# Designing a minibinder against ribosomal protein eL31

A surface rich in lysine and arginine invites acidic partners, but charge alone cannot cover exposed hydrophobic side chains or satisfy backbone groups in a loop. The site studied here, on large ribosomal subunit protein eL31 from Nanoarchaeota, presented all of these features to a 63-residue helical minibinder. Every structure and outcome below came from computation, and none was confirmed by experiment.

Target sequence: MPEETQLVQTENVQQNQQVQQTQENVEKKESIQEFHIKINIRKWILKTPLKRRAKKAAKIIREIIMKRYKSKNVLLSVRLNNYIWSRGIKKPPTKYNLKIIKKEDKIFVDIDE

Starting binder: NEYFELVRKYAEQGMFGMVANGTYDILEEMGDEKRMDRFSDIVEERDMKKLMELFDEVVEAYQ

Structure prediction before any mutation:
């Protein structure tokens, strides 16, 4: 995984030096996107010590979603959290049908049924 | 203390997984393997009363 510190620059601020507020044009992209995905986390769970598996499942799901949608602001629903822990700590579910709601940088993850 | 009240609300609503998830995180940060073993047994039994007793102990020890 690349883990470099990225000096991302956009050197594009030079132009508007109008003293006025020509910044009425602050348009926020407000879109709500919905995605439906299926994931299987078994291979990572099998490598995890038994007493840590349910928590690892939650972490793996969160990491997958963070990478897929390029955001660290990921919240798992109460229902999904309860499902992850529903079979004890040692035998969490490994296959998940997820509904993803993304608004700007905010991502909400729920069970898709 | 608002967080602790939230956890108690989850417990009143029967939301075992939310309480378990939070308790695990505190135990992992403390490195308290003895209480982690106890936590594991409680989760296997799905005993909310015991889980909340453990949560209260852990919160007090963490502060």

On the target, Lys55, Val78, Asn81, Asn82, Trp85 and Ser86 lay in helices, while Lys51, Arg52 and the stretch from Arg87 to Lys90 lay in loops. The binder approached mainly with its second and third helices. Each trial mutated the baseline, meaning the best design up to that point, and was compared with it.

## Trial 1: Positions 21 and 24

Changing asparagine 21 to aspartate and tyrosine 24 to glutamate was predicted to be highly unfavorable for binding. From the binder's second helix, Asn21 had hydrogen-bonded to the target's Lys55, Tyr24 had rested against that lysine, and both had touched the target's Trp85. The variant could not be placed reliably. Two carboxylates may have been poor cover for an indole ring, though their effects could not be separated.

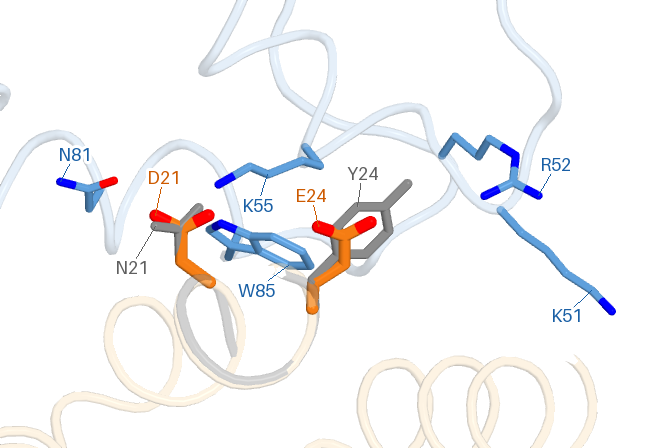
Asparagine 21 to aspartate and tyrosine 24 to glutamate, overlaid on the earlier pose near target Lys55 and Trp85, with old side chains gray, new ones orange and target residues blue. These views use one predicted model apiece and draw its polar contacts as dashes; the text goes by what most predictions agree on, which may be fewer bonds.

## Trial 2: Position 44

Mutating glutamate 44 to arginine brought a decline in predicted binding. The glutamate, in the binder's third helix, had hydrogen-bonded to the backbone of the target's Ile89, whereas arginine only grazed Gly88. New contacts from binder Glu33 to target Lys51 and binder Ser40 to target Ile89 did not compensate. Arginine's side chain cannot accept a hydrogen bond, which probably mattered here.

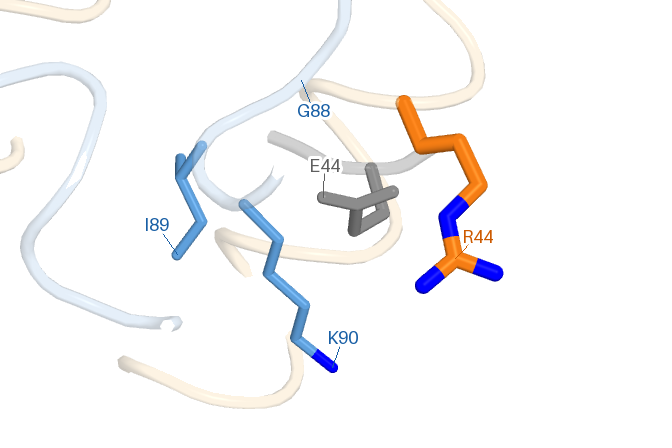
Glutamate 44 to arginine, beside target Gly88, Ile89 and Lys90.

## Trial 3: Position 36

Replacing methionine 36 with arginine left a weaker binder in the model. This third-helix methionine had made no consistent contact with the target, yet the variant lacked a dependable pose. Lost contacts could not explain that, although added positive charge near a basic surface might.

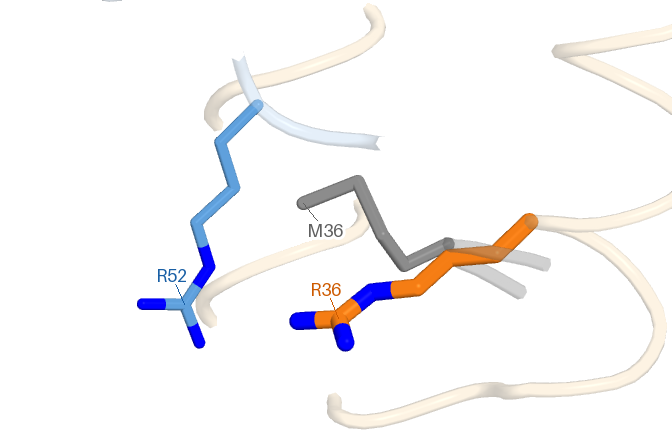
Methionine 36 to arginine, with target Arg52.

## Trial 4: Position 39

With phenylalanine 39 changed to methionine, the predicted interaction was undermined. The ring had reached from the third helix to the target's Trp85 and Ile89, but methionine reached only Trp85. The binder shifted, gaining some contacts around the target's basic residues while losing hydrogen bonds to Asn82, Ser86 and Ile89. A flexible chain seemed less able than a rigid ring to hold the arrangement.

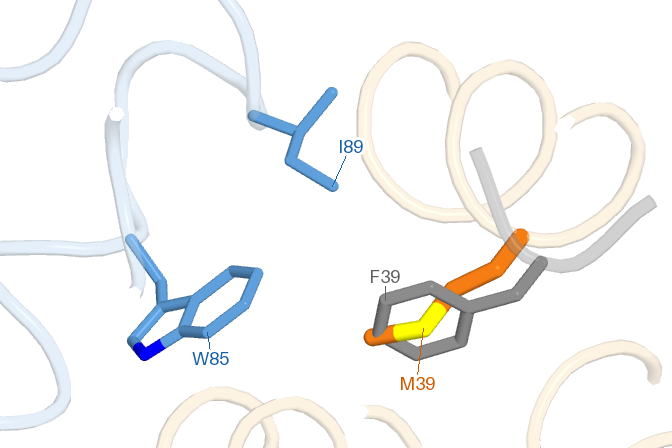
Phenylalanine 39 to methionine, beside target Trp85 and Ile89.

## Trial 5: Position 39

The phenylalanine 39 to asparagine mutation compromised predicted affinity. Where the ring had lain against the target's Trp85 and Ile89, there was now a small polar amide, and no credible placement emerged. The loss of hydrophobic surface was a likely cause.

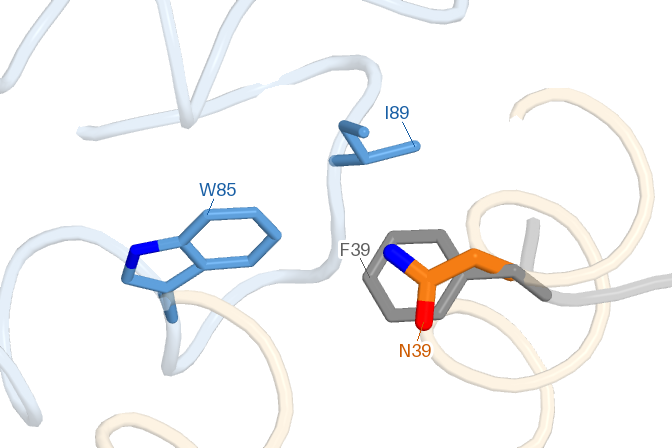
Phenylalanine 39 to asparagine, beside target Trp85 and Ile89.

## Trial 6: Position 40

Changing serine 40 to leucine was strongly unfavorable for computed binding. The third-helix serine had only brushed the target's Lys51, Ile89 and Lys90, and with leucine the binder's position became uncertain. This baseline may have had trouble accommodating a larger side chain there.

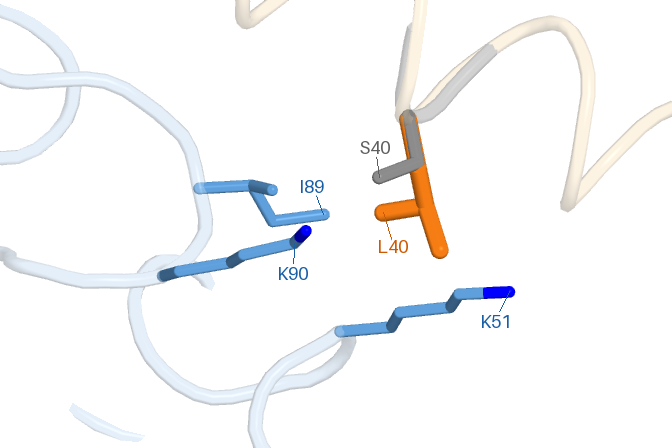
Serine 40 to leucine, overlaid on the earlier pose near target Lys51, Ile89 and Lys90.

## Trial 7: Position 44

Mutating glutamate 44 to aspartate gave an improvement in predicted binding. Aspartate kept the hydrogen bond to the target's Ile89 backbone and added a salt bridge to Lys90. Elsewhere, the backbone of binder Gly17 gained a hydrogen bond to target Asn81. Being one methylene shorter apparently let the carboxylate serve two partners. This variant became the baseline.

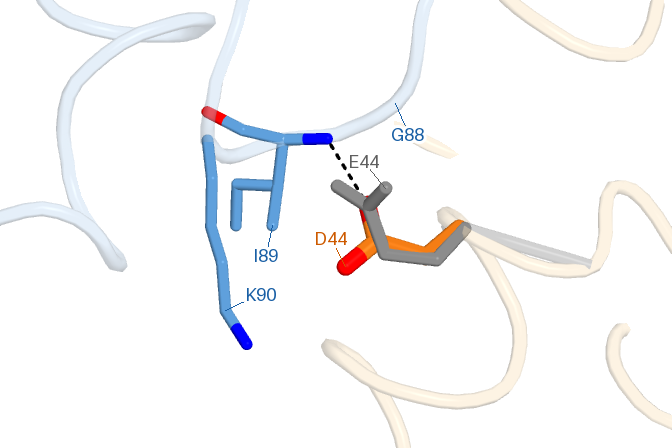
Glutamate 44 to aspartate near target Ile89 and Lys90, with the old binder overlaid on the new pose.

## Trial 8: Position 40

Replacing serine 40 with methionine left a much weaker binder in the prediction. Serine had nestled against the target's Lys51 in this baseline, and the methionine variant found no reliable pose. As with leucine, the extra bulk may not have suited the way the binder was then seated.

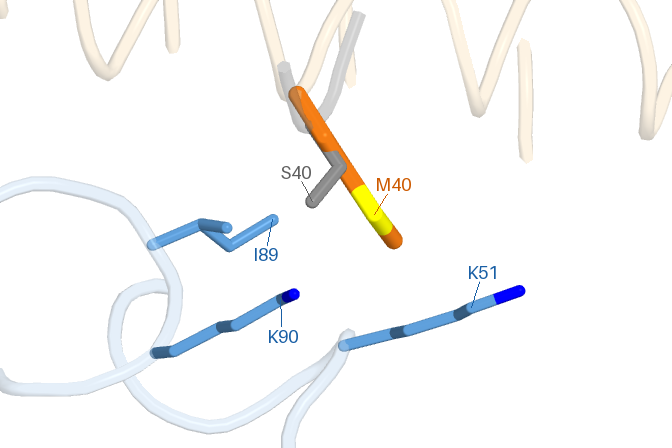
Serine 40 to methionine, beside target Lys51, Ile89 and Lys90.

## Trial 9: Position 21

With asparagine 21 changed to tyrosine, the modelled interaction was severely undermined. Asparagine had hydrogen-bonded to the target's Lys55 while touching Trp85, but the tyrosine variant could not be positioned with confidence. A broad, rigid ring may have been hard to fit between those residues.

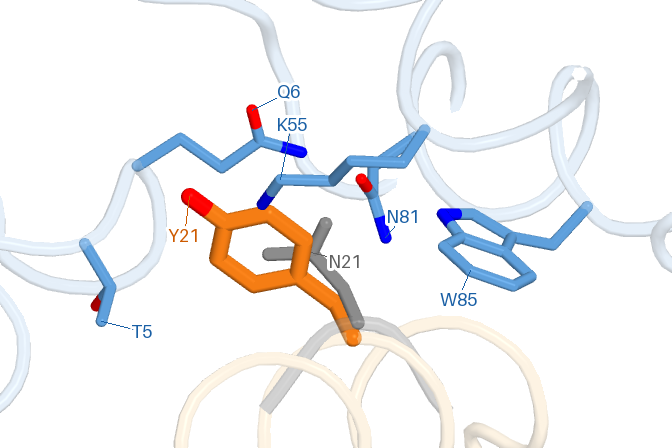
Asparagine 21 to tyrosine, overlaid on the earlier pose near target Lys55, Asn81 and Trp85.

## Trial 10: Positions 25 and 28

The aspartate 25 to glutamate and glutamate 28 to serine mutations sharply compromised predicted affinity. These second-helix acids had formed salt bridges with the target's Lys55 and Arg52, respectively, and the variant had no trustworthy pose. Either lengthening one acid or removing the other could have upset the charge pairing.

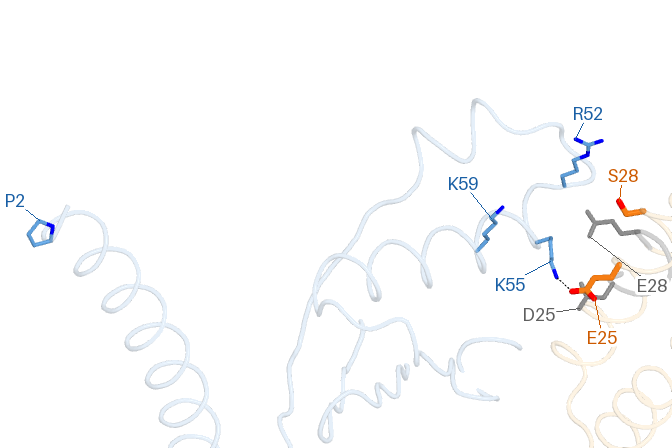
Aspartate 25 to glutamate and glutamate 28 to serine, near target Arg52, Lys55 and Lys59.

## Trial 11: Position 39

Changing phenylalanine 39 to leucine was very unfavorable for predicted binding. Leucine kept neither of the ring's contacts with the target's Trp85 and Ile89, and the binder moved. Taken with methionine and asparagine, this suggested that the position needed the ring's reach and shape as well as its hydrophobicity.

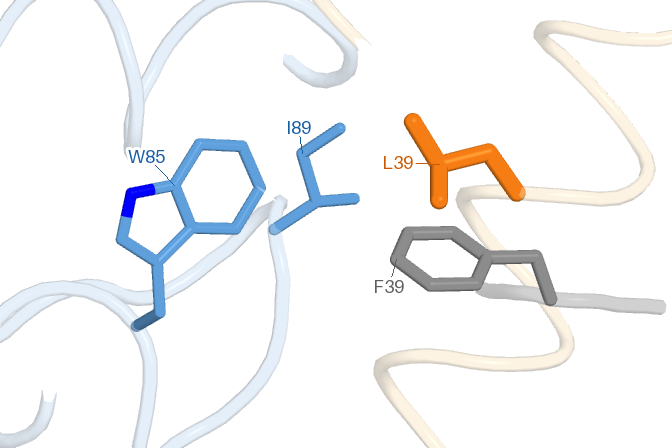
Phenylalanine 39 to leucine, beside target Trp85 and Ile89.

## Trial 12: Position 46

Mutating arginine 46 to lysine produced a steep decline in computed binding. From a binder loop, arginine had hydrogen-bonded to the backbone of the target's Trp85 and Ser86 and leaned on Ser86. Lysine retained only the bond to Ser86, and the pose changed. Charge was conserved, so the likely loss was the guanidinium group's ability to span neighboring carbonyls.

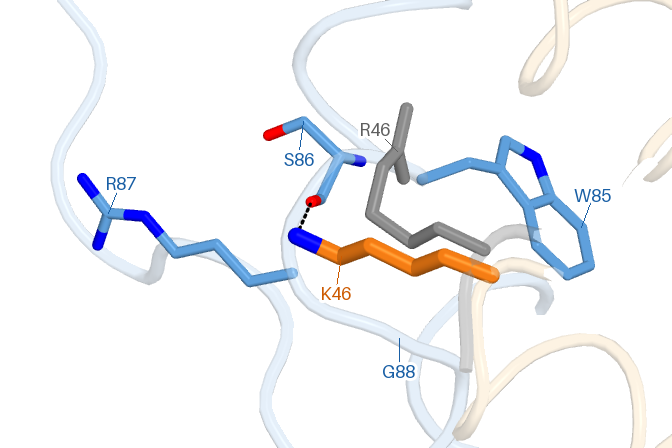
Arginine 46 to lysine, beside target Trp85, Ser86 and Arg87.

## Trial 13: Position 44

Replacing aspartate 44 with serine left a far weaker binder in the model. The bonds to the target's Ile89 backbone and Lys90 gave way to a glancing contact with Gly88, and binder Gly17 lost its bond to target Asn81. Like arginine, serine lacked the carboxylate that this loop seemed to favor.

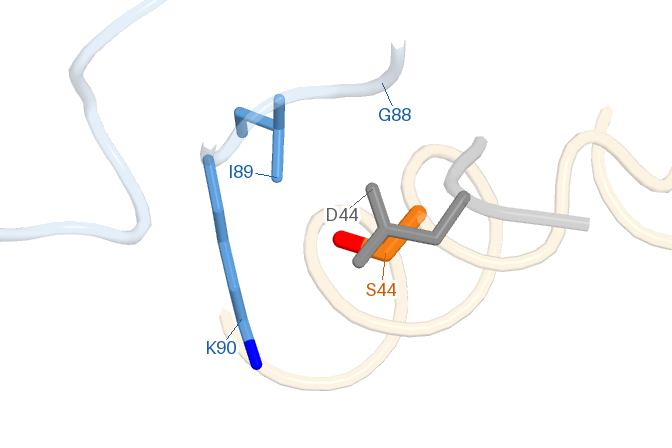
Aspartate 44 to serine, beside target Gly88, Ile89 and Lys90.

## Trial 14: Positions 26 and 29

With isoleucine 26 changed to serine and glutamate 29 to phenylalanine, the predicted interaction was undermined. Of these second-helix residues, only Glu29 had skimmed the target, at Pro2, and neither replacement made a lasting contact. The binder nevertheless shifted, and its Gly17 lost the bond to target Asn81. Contacts at the mutated positions offered little explanation.

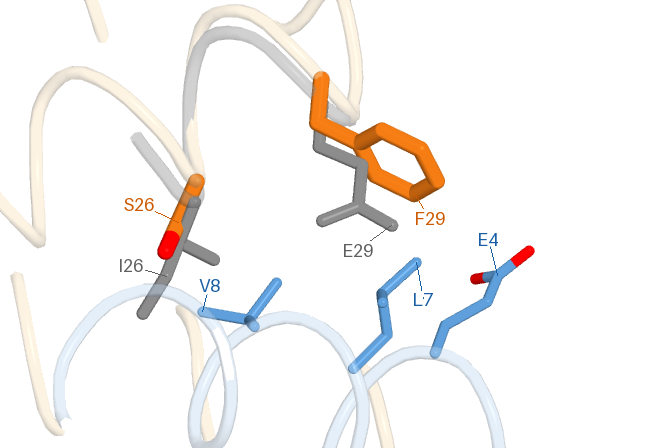
Isoleucine 26 to serine and glutamate 29 to phenylalanine near target Glu4, Leu7 and Val8, with the old binder overlaid on the new pose.

## Trial 15: Position 37

The aspartate 37 to tryptophan mutation greatly compromised predicted affinity. The third-helix aspartate had formed a salt bridge with the target's Lys51, whereas tryptophan merely lay against it. Nonpolar contact appeared to be a poor substitute for charge pairing at this spot.

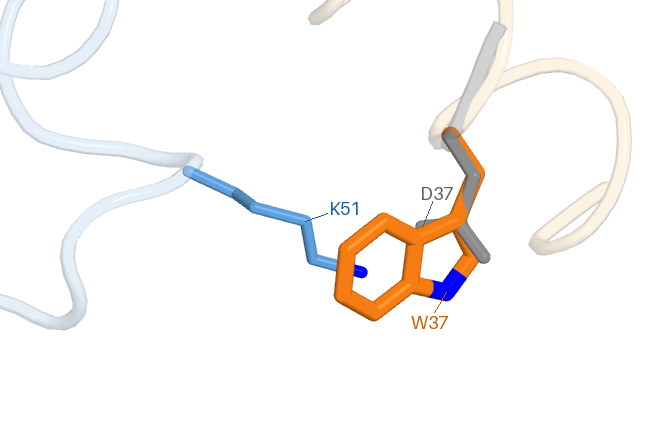
Aspartate 37 to tryptophan, beside target Lys51.

## Trial 16: Positions 21 and 41

Changing asparagine 21 to arginine and aspartate 41 to glutamate was favorable for predicted binding. Arg21 still touched the target's Trp85 but hydrogen-bonded to Asn81 instead of Lys55. Position 41, in the third helix, made no regular contact before or after.

The binder settled differently. Its Met15 and Met18 now packed against target Asn82, and its Tyr24 bonded to the backbone of target Lys51. In exchange, binder Gly17, Ala20 and Asp25 lost contacts with target Asn81, Trp85 and Lys55, respectively. Arginine's flexible reach may have offered what aspartate and tyrosine could not, but neither mutation was tested alone. Both entered the baseline.

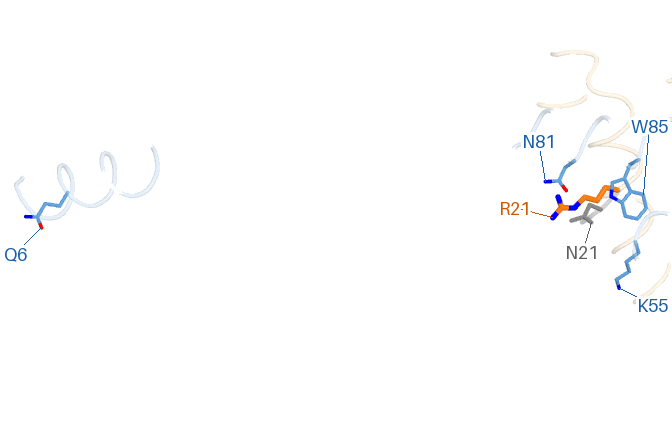
Asparagine 21 to arginine, beside target Lys55, Asn81 and Trp85.

## Trial 17: Position 40

Mutating serine 40 to methionine gave an improvement in predicted binding. Serine had made only faint contact with the target's Ile89 and Lys90, while methionine packed against Lys51 and Ile89. The same mutation had fared badly in trial 8, so the reseating in trial 16 had plausibly made room for it. A side chain's value evidently depended on the rest of the design. Met40 was carried forward.

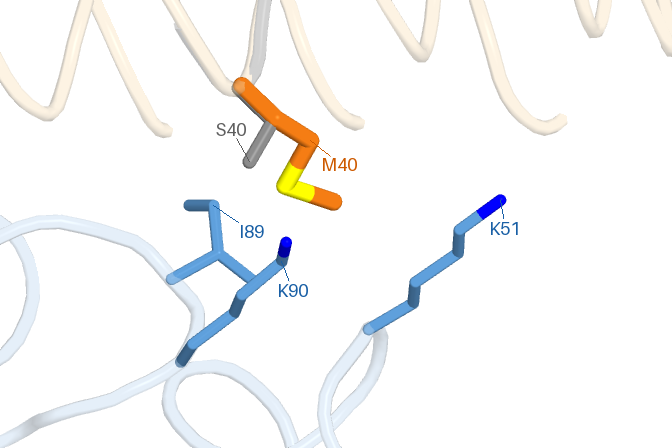
Serine 40 to methionine near target Lys51 and Ile89, with the old binder overlaid on the new pose.

## Trial 18: Position 46

Replacing arginine 46 with glutamate left a much weaker binder in the prediction. In this baseline, arginine had hydrogen-bonded to the backbone of the target's Ser86 and Arg87 and rested against Arg87. Glutamate scarcely reached Ser86. Despite the target's positive charge, this spot seemed to call for a donor to backbone carbonyls, which a carboxylate could not supply.

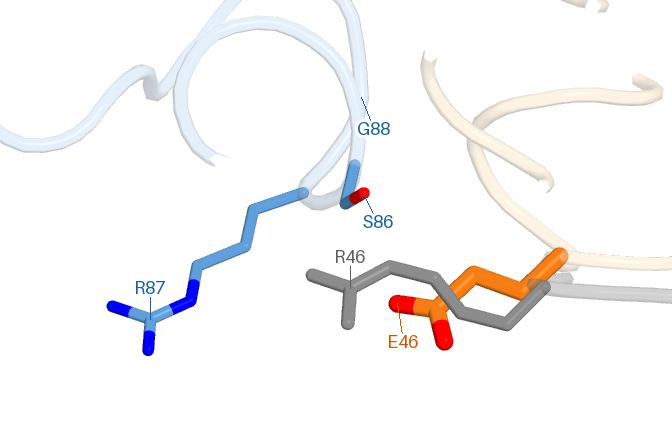
Arginine 46 to glutamate, beside target Ser86, Arg87 and Gly88.

## The resulting design

The best design came from trial 17 and differed from the start by Arg21, Met40, Glu41 and Asp44. It was predicted to bind far better than the starting binder, with a confidently modelled interface.

Final binder: NEYFELVRKYAEQGMFGMVARGTYDILEEMGDEKRMDRFMEIVDERDMKKLMELFDEVVEAYQ

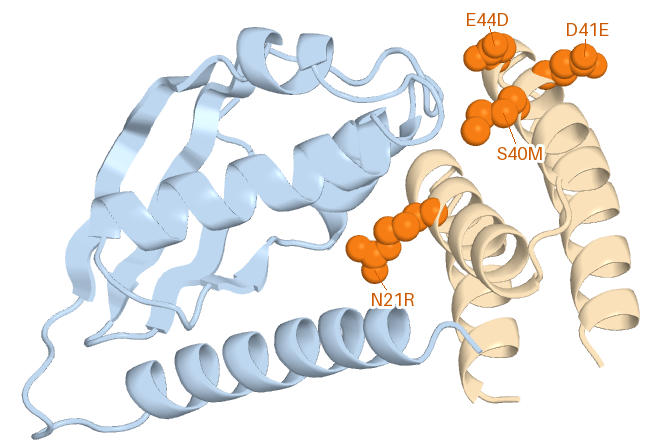
The whole final complex, with the target pale blue, the binder pale orange and the side chains that differ from the start as orange spheres.

## What the predictions favored

The models favored hydrophobic cover for the target's Val78, Trp85 and Ile89. Binder Tyr10, Met15 and Met18 covered Val78, Arg21 and Tyr24 lay on Trp85, and Tyr24, Phe39 and Met40 met Ile89. Phenylalanine outperformed every replacement tried at 39, whereas methionine at 40 helped only once Arg21 and Glu41 were present.

Acids were favored where they could pair directly, with binder Glu28 facing target Arg52 and Lys55, and binder Asp37 facing target Lys51. Aspartate was the best residue tried at 44, although it held no steady contact in the final model. Hydrogen bonds completed the interface: the binder's backbone at 17 and 18 bonded to target Asn82, its Arg21 to Asn81, and its Arg46 to the backbone of Ser86 and Arg87.

The predictions argued against removing those acids, giving up the ring at 39, placing tyrosine at 21 or arginine at 36, and replacing Arg46, even with lysine. On this basic surface, they favored matching each side chain to its immediate partner over matching the overall charge.